Side-chain swaps in a minibinder against a Caenorhabditis elegans But2 domain-containing protein

The binder covered a patch of strands and loops on its target, a But2 domain-containing protein from Caenorhabditis elegans. The strands presented valine, histidine, tyrosine and arginine, and the flanking loops mixed prolines with nonpolar and charged side chains. All structures and outcomes here were model predictions, and experiments might show something different.

Target sequence: MHLLLIALALLSTAGAEYVHYPSNGCTRHNVMNGFQLKFEGPQGIFKNDHGVVSISFFCNPPDGLTNDAISNKLVVKPELPFGHWREIQWCPNGTVIIGIQTKSDRGRIDKAGITNFAAKCGRPEVRTGTETWAWENLDTFGGWDKEINCPVGEAMYRFRANIARGRGLFKFTHFSCNKVE

Starting design, a 72-residue minibinder: MTKKEKLQARLATLDGEIAVLSQKLFIMEEILDTDEDDPEYKEVKKEFDEAMDMWEEVFKMLVEVKKEEAKQ

Predicted structure:
Amino acid sequence: MHLLLIALALLSTAGAEYVHYPSNGCTRHNVMNGFQLKFEGPQGIFKNDHGVVSISFFCNPPDGLTNDAISNKLVVKPELPFGHWREIQWCPNGTVIIGIQTKSDRGRIDKAGITNFAAKCGRPEVRTGTETWAWENLDTFGGWDKEINCPVGEAMYRFRANIARGRGLFKFTHFSCNKVE
Amino acid sequence: MTKKEKLQARLATLDGEIAVLSQKLFIMEEILDTDEDDPEYKEVKKEFDEAMDMWEEVFKMLVEVKKEEAKQ
């Protein structure tokens, strides 16, 4: 019995290459309506680092009519000194992020870094089934994970992540949505 | 110690500090469902952010040292 508890504790600490990144979210009733990837191609400083090494999310009013990339930006840290910021992906005017999908290189054993990201854009109260996706095809390895969608009437505003700092790898553990009123 | 070794040692110290702070935040956020305005939560989150910023700065310095070694 006690050997099993010790083993579980050791496995906990031994597997902690990833650390919990604290919840980070939009304030002042803003929601996410755009994002920007920092991406490293095949010849990165750390060989085999092909993927997303950071993301910025942009927080704007929920009517989706403002594309402010400066005032309320959420950045996944640490921001490593390699990779290149891609063009900002904005939701179309009048829409906000109501769902997301990550692409992951499902490598062996707990090394699941994302290799792309796509945002589903729409009006929170209306679900047409033909919502626009904001993303860039980076022709990366991996597979698209299941969509994560907000409930009707809500838009995305907060995330939680686990981060492997020195490798620029991370995975989102949760996205939170807020009611738009 | 070389400059490279000093920076690596400093990153190792920061890794330990970040791991402790990360465990505290995980418990507060995922197990205790602590309010984001809780003063103790905000202090631990501030300490985590400061340690992460320092880690980032030290890591940037280490990358520059590795670049200089590659030129030589």
């Amino acid at each position: 019995m006690h050997l099993l508890l010790i083993a579980l504790a050791l496995l906990s600490t031994a597997g902690a290459e990833y650390v919990h990144y604290p919840s980070n979210g939009c304030t002042r009733h803003n929601v996410m309506n755009g994002f920007q990837l920092k991406f490293e191609g095949p010849q990165g400083i750390f060989k085999n680092d092909h993927g997303v090494v950071s993301i910025s999310f942009f927080c704007n009013p929920p009517d989706g009519l403002t594309n402010d990339a400066i005032s309320n930006k959420l950045v996944v840290k640490p921001e490593l000194p390699f990779g290149h910021w891609r063009e900002i992906q904005w939701c179309p005017n009048g829409t906000v992020i109501i769902g997301i999908q990550t692409k992951s290189d499902r490598g062996r054993i707990d090394k699941a870094g994302i290799t792309n990201f796509a945002a589903k854009c729409g009006r929170p109260e209306v679900r047409t089934g033909t919502e626009t996706w904001a993303w860039e095809n980076l022709d990366t390895f991996g597979g698209w994970d299941k969509e994560i969608n907000c409930p009707v009437g809500e838009a995305m505003y907060r995330f939680r992540a686990n981060i492997a700092r020195g490798r620029g790898l991370f995975k989102f553990t949760h996205f939170s949505c807020n009611k738009v009123e | 110690m070389t400059k490279k070794e000093k920076l690596q040692a400093r990153l190792a110290t920061l890794d330990g500090e970040i791991a402790v702070l990360s465990q505290k935040l995980f418990i507060m956020e995922e197990i205790l469902d602590t309010d984001e305005d809780d003063p103790e939560y905000k202090e631990v989150k501030k300490e985590f952010d400061e340690a992460m910023d320092m880690w980032e700065e030290v890591f940037k310095m280490l990358v520059e040292v590795k670049k200089e070694e590659a030129k030589q």

Helix 1 of the binder ran along target residues V19 to S23 and placed acidic side chains beside target R160 and R165. The following loop reached target R158. Helix 2 extended from target Y21 and P22 across the loop spanning K77 to F82. Each variant was built on and compared with the working design, meaning the best design up to that point.

Variant 1. S22V replaced a helix 1 serine that lay against target V19 and hydrogen-bonded to the backbone of target H20. Carrying S22V, the binder was predicted to bind far worse than the working design. It could not be placed reliably on the target. Valine has no hydroxyl for the backbone bond, and its branched shape may also have crowded the strand. The swap was dropped.

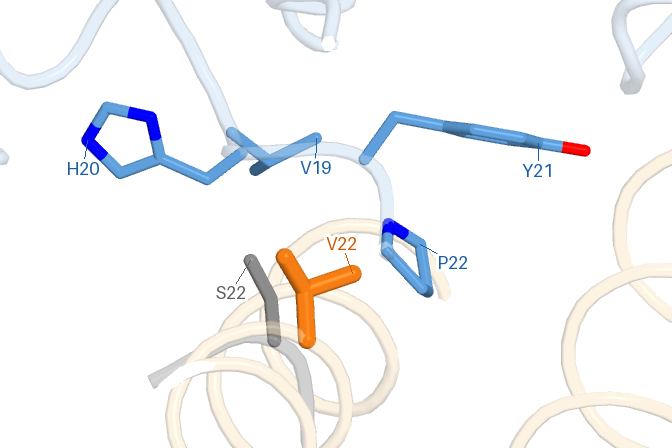
Close-up of S22V, with the old side chain in gray, the new one in orange, and target V19, H20, Y21 and P22 in blue. These views use one predicted model apiece and draw its polar contacts as dashes; some don't hold up in repeat predictions, and the text doesn't count them.

Variant 2. W55I changed a helix 2 tryptophan that rested against target P78, L80, R165 and G166. When W55I was modeled, the complex was strongly destabilized. No dependable bound arrangement emerged. Isoleucine was probably too short to span these target loops as a flat aromatic ring could, and W55 stayed.

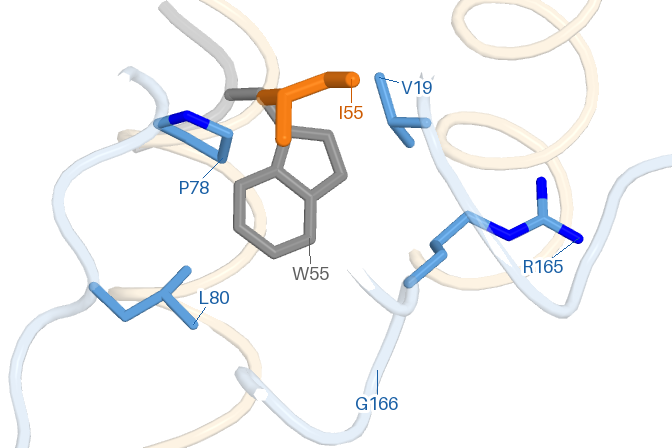
The W55I swap beside target V19, P78, L80, R165 and G166.

Variant 3. S22A removed the hydroxyl from the serine that touched target V19 and bonded to the H20 backbone. The prediction flagged S22A as probably far looser than the working design. The binder's position became uncertain. Alanine is too small for crowding to be a likely cause, which pointed to the missing hydrogen bond. Serine was retained.

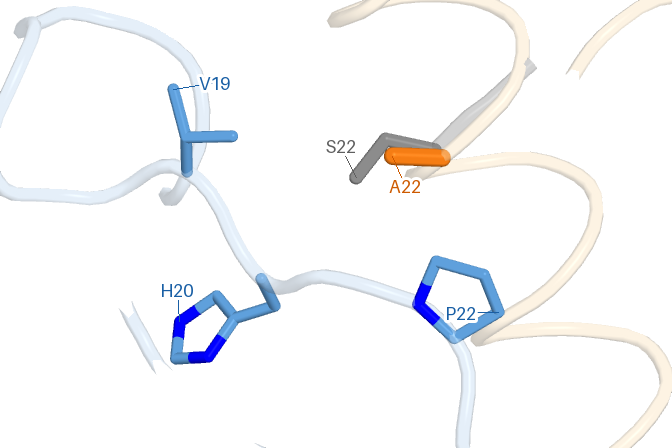
The S22A swap beside target V19, H20 and P22.

Variant 4. V63I enlarged a valine late in helix 2 that contacted target P81. Predicted binding strength for this variant seemed lower than for the working design. Isoleucine only grazed P81, although binder F59 gained contact with target G166. The longer side chain may have fitted less snugly against the proline ring, and it was not kept.

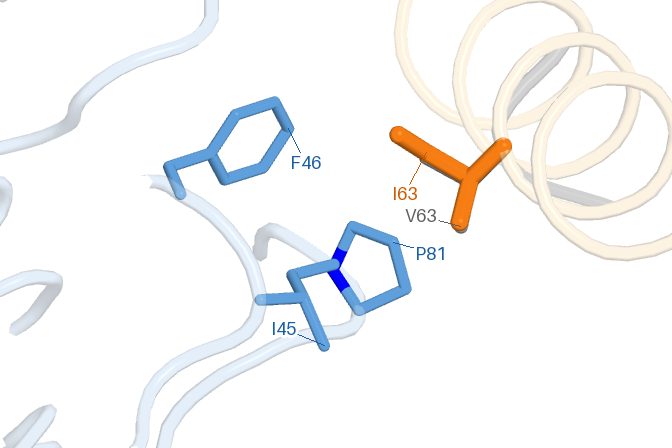
V63I with target I45, F46 and P81, the old binder overlaid on the new pose.

Variant 5. I18P replaced a helix 1 isoleucine that leaned on target R165. Once I18P was introduced, the computed interaction weakened sharply. The model found no trustworthy placement for the binder. Proline lacks the amide hydrogen that helical bonding requires, so it probably distorted the stretch carrying binder D15 and S22. The swap was discarded.

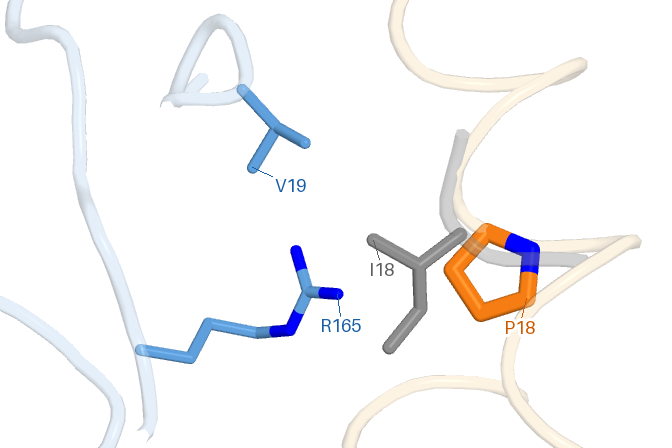
I18P with target V19 and R165, the variant overlaid on the earlier design's pose.

Variant 6. D15S changed the helix 1 aspartate that formed a salt bridge with target R165. Upon D15S, the complex was predicted to form much less readily. Its geometry was left unresolved. Serine presumably gave up the charge pairing while being too small to offer other contacts in exchange. The working design was unchanged.

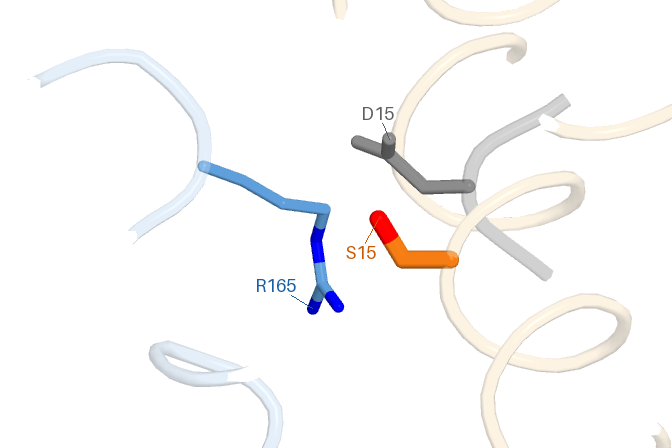
The D15S swap beside target R165.

Variant 7. S22D put a carboxylate in place of the serine that met target V19 and the H20 backbone. Carrying S22D, the binder was expected to bind far worse than the working design. No reliable complex was obtained. Charged aspartate cannot donate a hydrogen bond from its side chain, a limitation shared with valine and alanine, so this position appeared to need a small donor. S22 stayed.

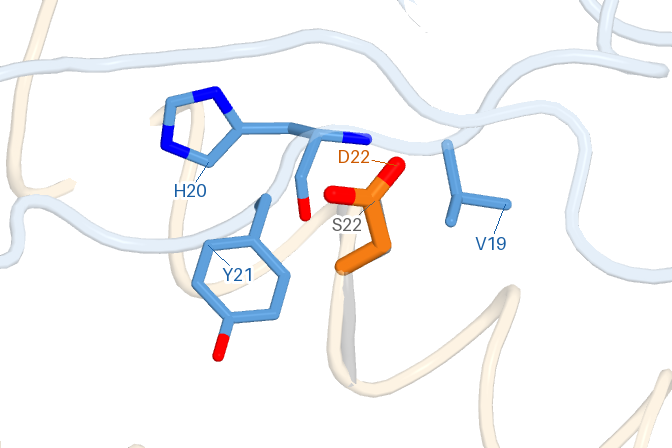
S22D with target V19, H20 and Y21, the variant overlaid on the earlier design's pose.

Variant 8. E29M replaced a helix 1 glutamate that paired with target R160, hydrogen-bonded to target H20 and the S23 backbone, and touched P22 and S23. When E29M was modeled, the complex was greatly destabilized. The binder had no well-defined position. Methionine has similar reach but no charge and little hydrogen-bonding ability, suggesting that the carboxylate was what mattered. The swap was dropped.

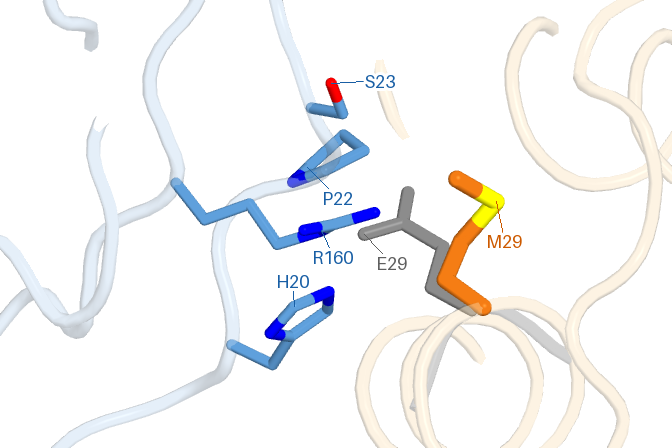
E29M with target H20, P22, S23 and R160, the variant overlaid on the earlier design's pose.

Variant 9. E56D shortened a helix 2 glutamate that lay against target P78 and E79, close to the latter's negative charge. The model flagged E56D as probably much looser than the working design. Aspartate still touched both residues, but binder F59 lost target L80 and binder V63 lost target P81. Holding the charge nearer the helix may have shifted how helix 2 sat on this loop. Glutamate was retained.

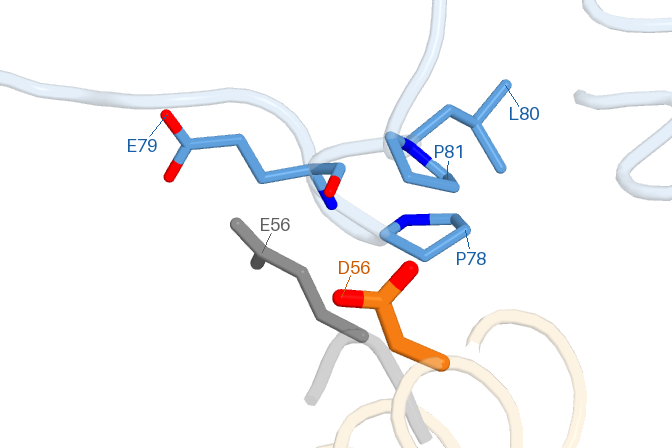
The E56D swap beside target P78, E79, L80 and P81.

Variant 10. D15W put a large aromatic residue in place of the aspartate paired with target R165. Predicted binding strength for this variant seemed higher than for the working design. Tryptophan nestled against target V19, A164 and R165 and hydrogen-bonded to the A16 backbone. Binder A19 and V20 reached target T13 and L10, respectively, while binder I18, M52 and W55 lost contact with R165. Unlike serine, the indole apparently buried enough surface to more than repay the lost salt bridge. D15W entered the working design.

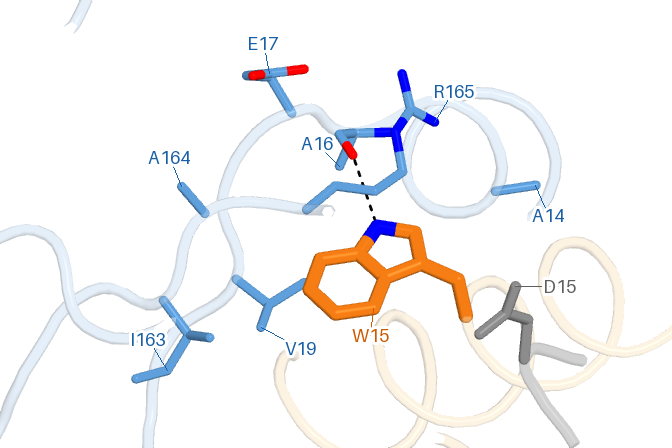
The D15W swap among target A16, V19, I163, A164 and R165.

Variant 11. A19S added a hydroxyl to the helix 1 alanine that now touched target T13. Once A19S was introduced, the predicted interaction persisted essentially unaltered. Serine met target G15 and bonded to the A16 backbone. Binder W15 also gained G15, while binder V20 lost target L10. These gains and losses may have roughly cancelled, and the swap was not carried forward.

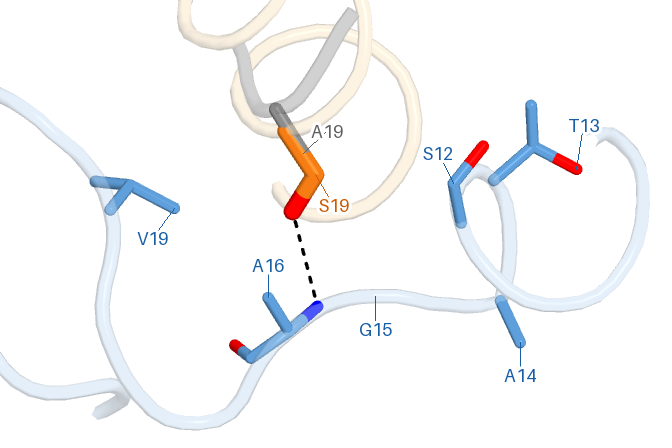
The A19S swap beside target T13, G15, A16 and V19.

Variant 12. M52Y replaced a helix 2 methionine resting on target K77 and P78. Upon M52Y, the modeled complex formed far less readily. Tyrosine kept those contacts and added target I163, and binder F59 reached target G166. However, binder V20 lost target L10, and binder K45 lost its bond to the target S23 backbone while also leaving the like-charged target R158. The rigid ring may have displaced the binder where methionine could bend, though the contacts did not explain so large a drop. M52 stayed.

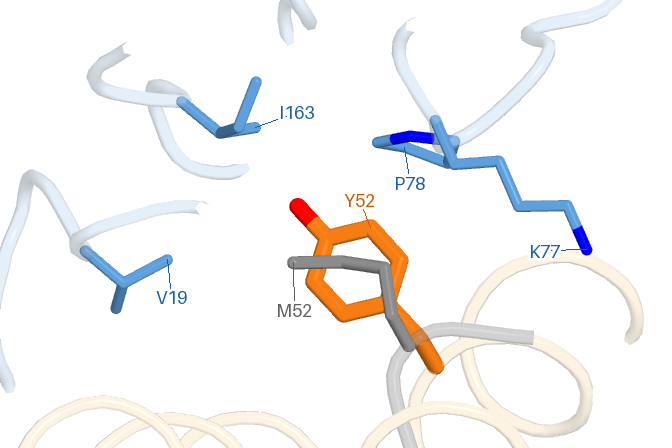
The M52Y swap beside target V19, K77, P78 and I163.

Variant 13. E56K reversed the charge of the glutamate that touched target P78 and E79 and, in this working design, also bonded to the E79 backbone. Carrying E56K, the binder was predicted to bind far worse. Lysine made only glancing contact with target E79 and P81. Binder W15, F59 and V63 gained target I163, F46 and I45, respectively, but the salt bridge from binder E36 to target R158 disappeared, as did the helix 1 contacts with target L10 and T13. Together with E56D, this suggested that glutamate's particular fit outweighed the nearby repulsion. The swap was discarded.

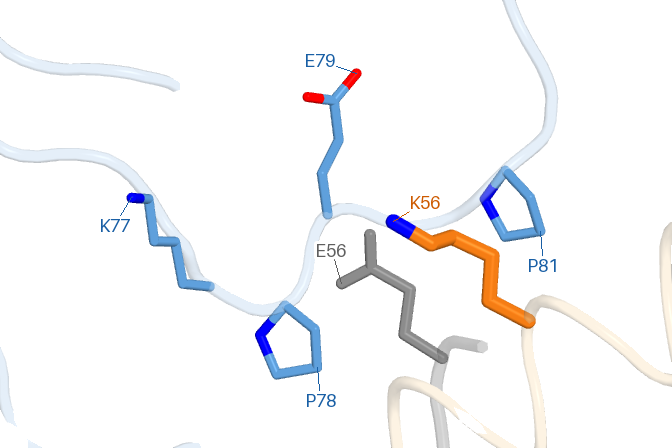
The E56K swap beside target K77, P78, E79 and P81.

Variant 14. L25A trimmed a helix 1 leucine that sat against target P22. When L25A was modeled, the complex was stabilized. Alanine still touched P22, while binder M52 gained target I163 and binder D53 settled against its salt-bridge partner, target K77. Removing bulk probably let the helices seat more closely. The working design became D15W+L25A.

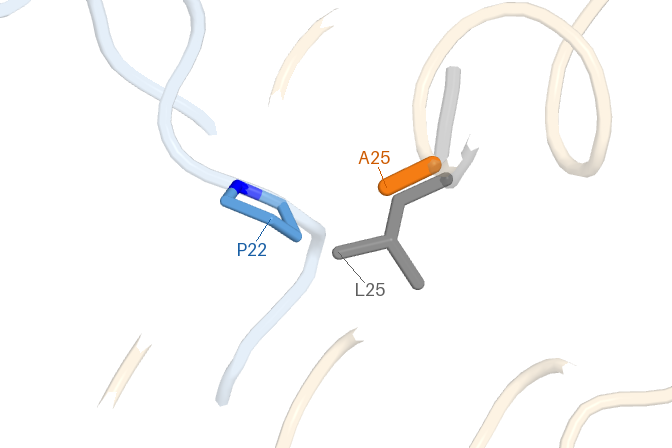
The L25A swap beside target P22.

Variant 15. E29Y replaced the glutamate that paired with target R160, touched target S23 and bonded to its backbone. The prediction flagged E29Y as probably far looser than the working design. Tyrosine stayed against S23 and hydrogen-bonded to target R158, but the salt bridge and backbone bond were gone, and binder K45 lost its packing against target P22. As with methionine, a neutral side chain seemed unable to stand in for the carboxylate. E29 was retained.

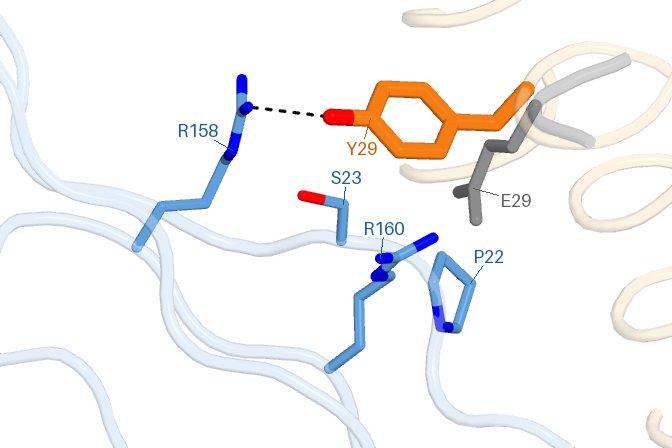
The E29Y swap beside target P22, S23, R158 and R160.

Variant 16. W55Y changed the tryptophan that by then touched target P78, L80 and G166. Computed binding strength for this variant seemed higher than for the working design. Tyrosine stayed against P78 and L80 and formed a hydrogen bond to the G166 backbone. It probably preserved the aromatic reach that isoleucine had lacked while adding a polar anchor. The swap was kept.

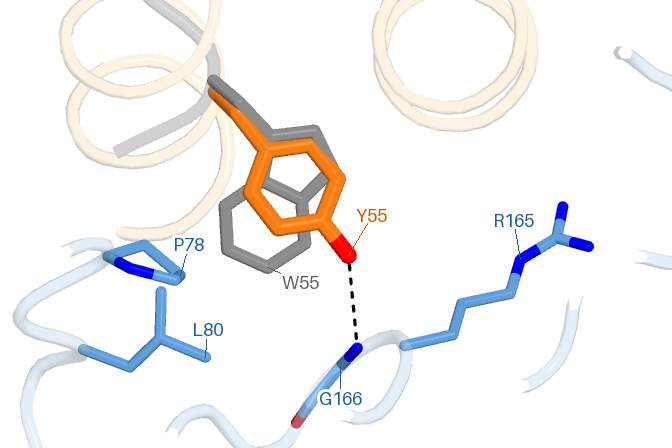
The W55Y swap beside target P78, L80, R165 and G166.

The best design overall was D15W+L25A+W55Y. It was predicted to bind far better than the starting design, and its interface was modeled with confidence.

Final sequence: MTKKEKLQARLATLWGEIAVLSQKAFIMEEILDTDEDDPEYKEVKKEFDEAMDMYEEVFKMLVEVKKEEAKQ

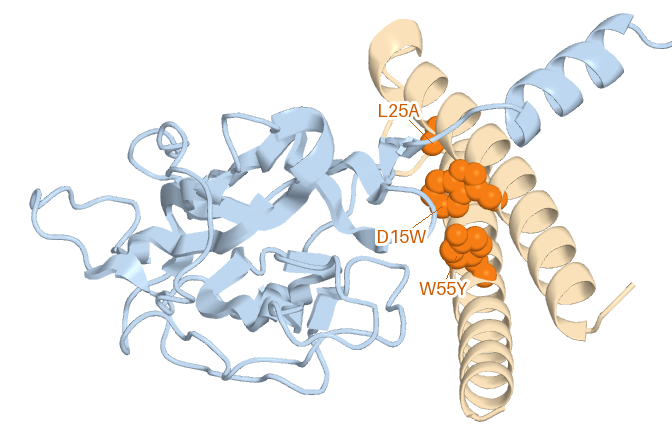
The whole final complex, with the target in pale blue, the binder in pale orange, and side chains that differ from the start as orange spheres.

Against this target, the predictions favored side chains that combined a close fit with hydrogen bonds to the target backbone. On binder helix 1, that meant tryptophan at 15 against target V19 and I163 to R165, serine at 22 for the H20 backbone, a small alanine at 25 over P22, and glutamate at 29 linking H20, S23 and R160. On helix 2, they favored flexible methionine at 52, tyrosine at 55 reaching target G166, glutamate at 56 beside E79, and valine at 63 against P81. Binder F48 and F59 supplied further nonpolar contact, and binder E30, E36 and D53 paired with target R160, R158 and K77, respectively, though these positions were never varied.

The predictions disfavored losing the hydroxyl at binder position 22, the carboxylate at 29 or the aromatic ring at 55, and giving up the charge at 15 without new contacts in return. They also went against proline at 18, extra bulk at 52 or 63, and shortening or reversing the charge of E56, even with an acidic target residue beside it.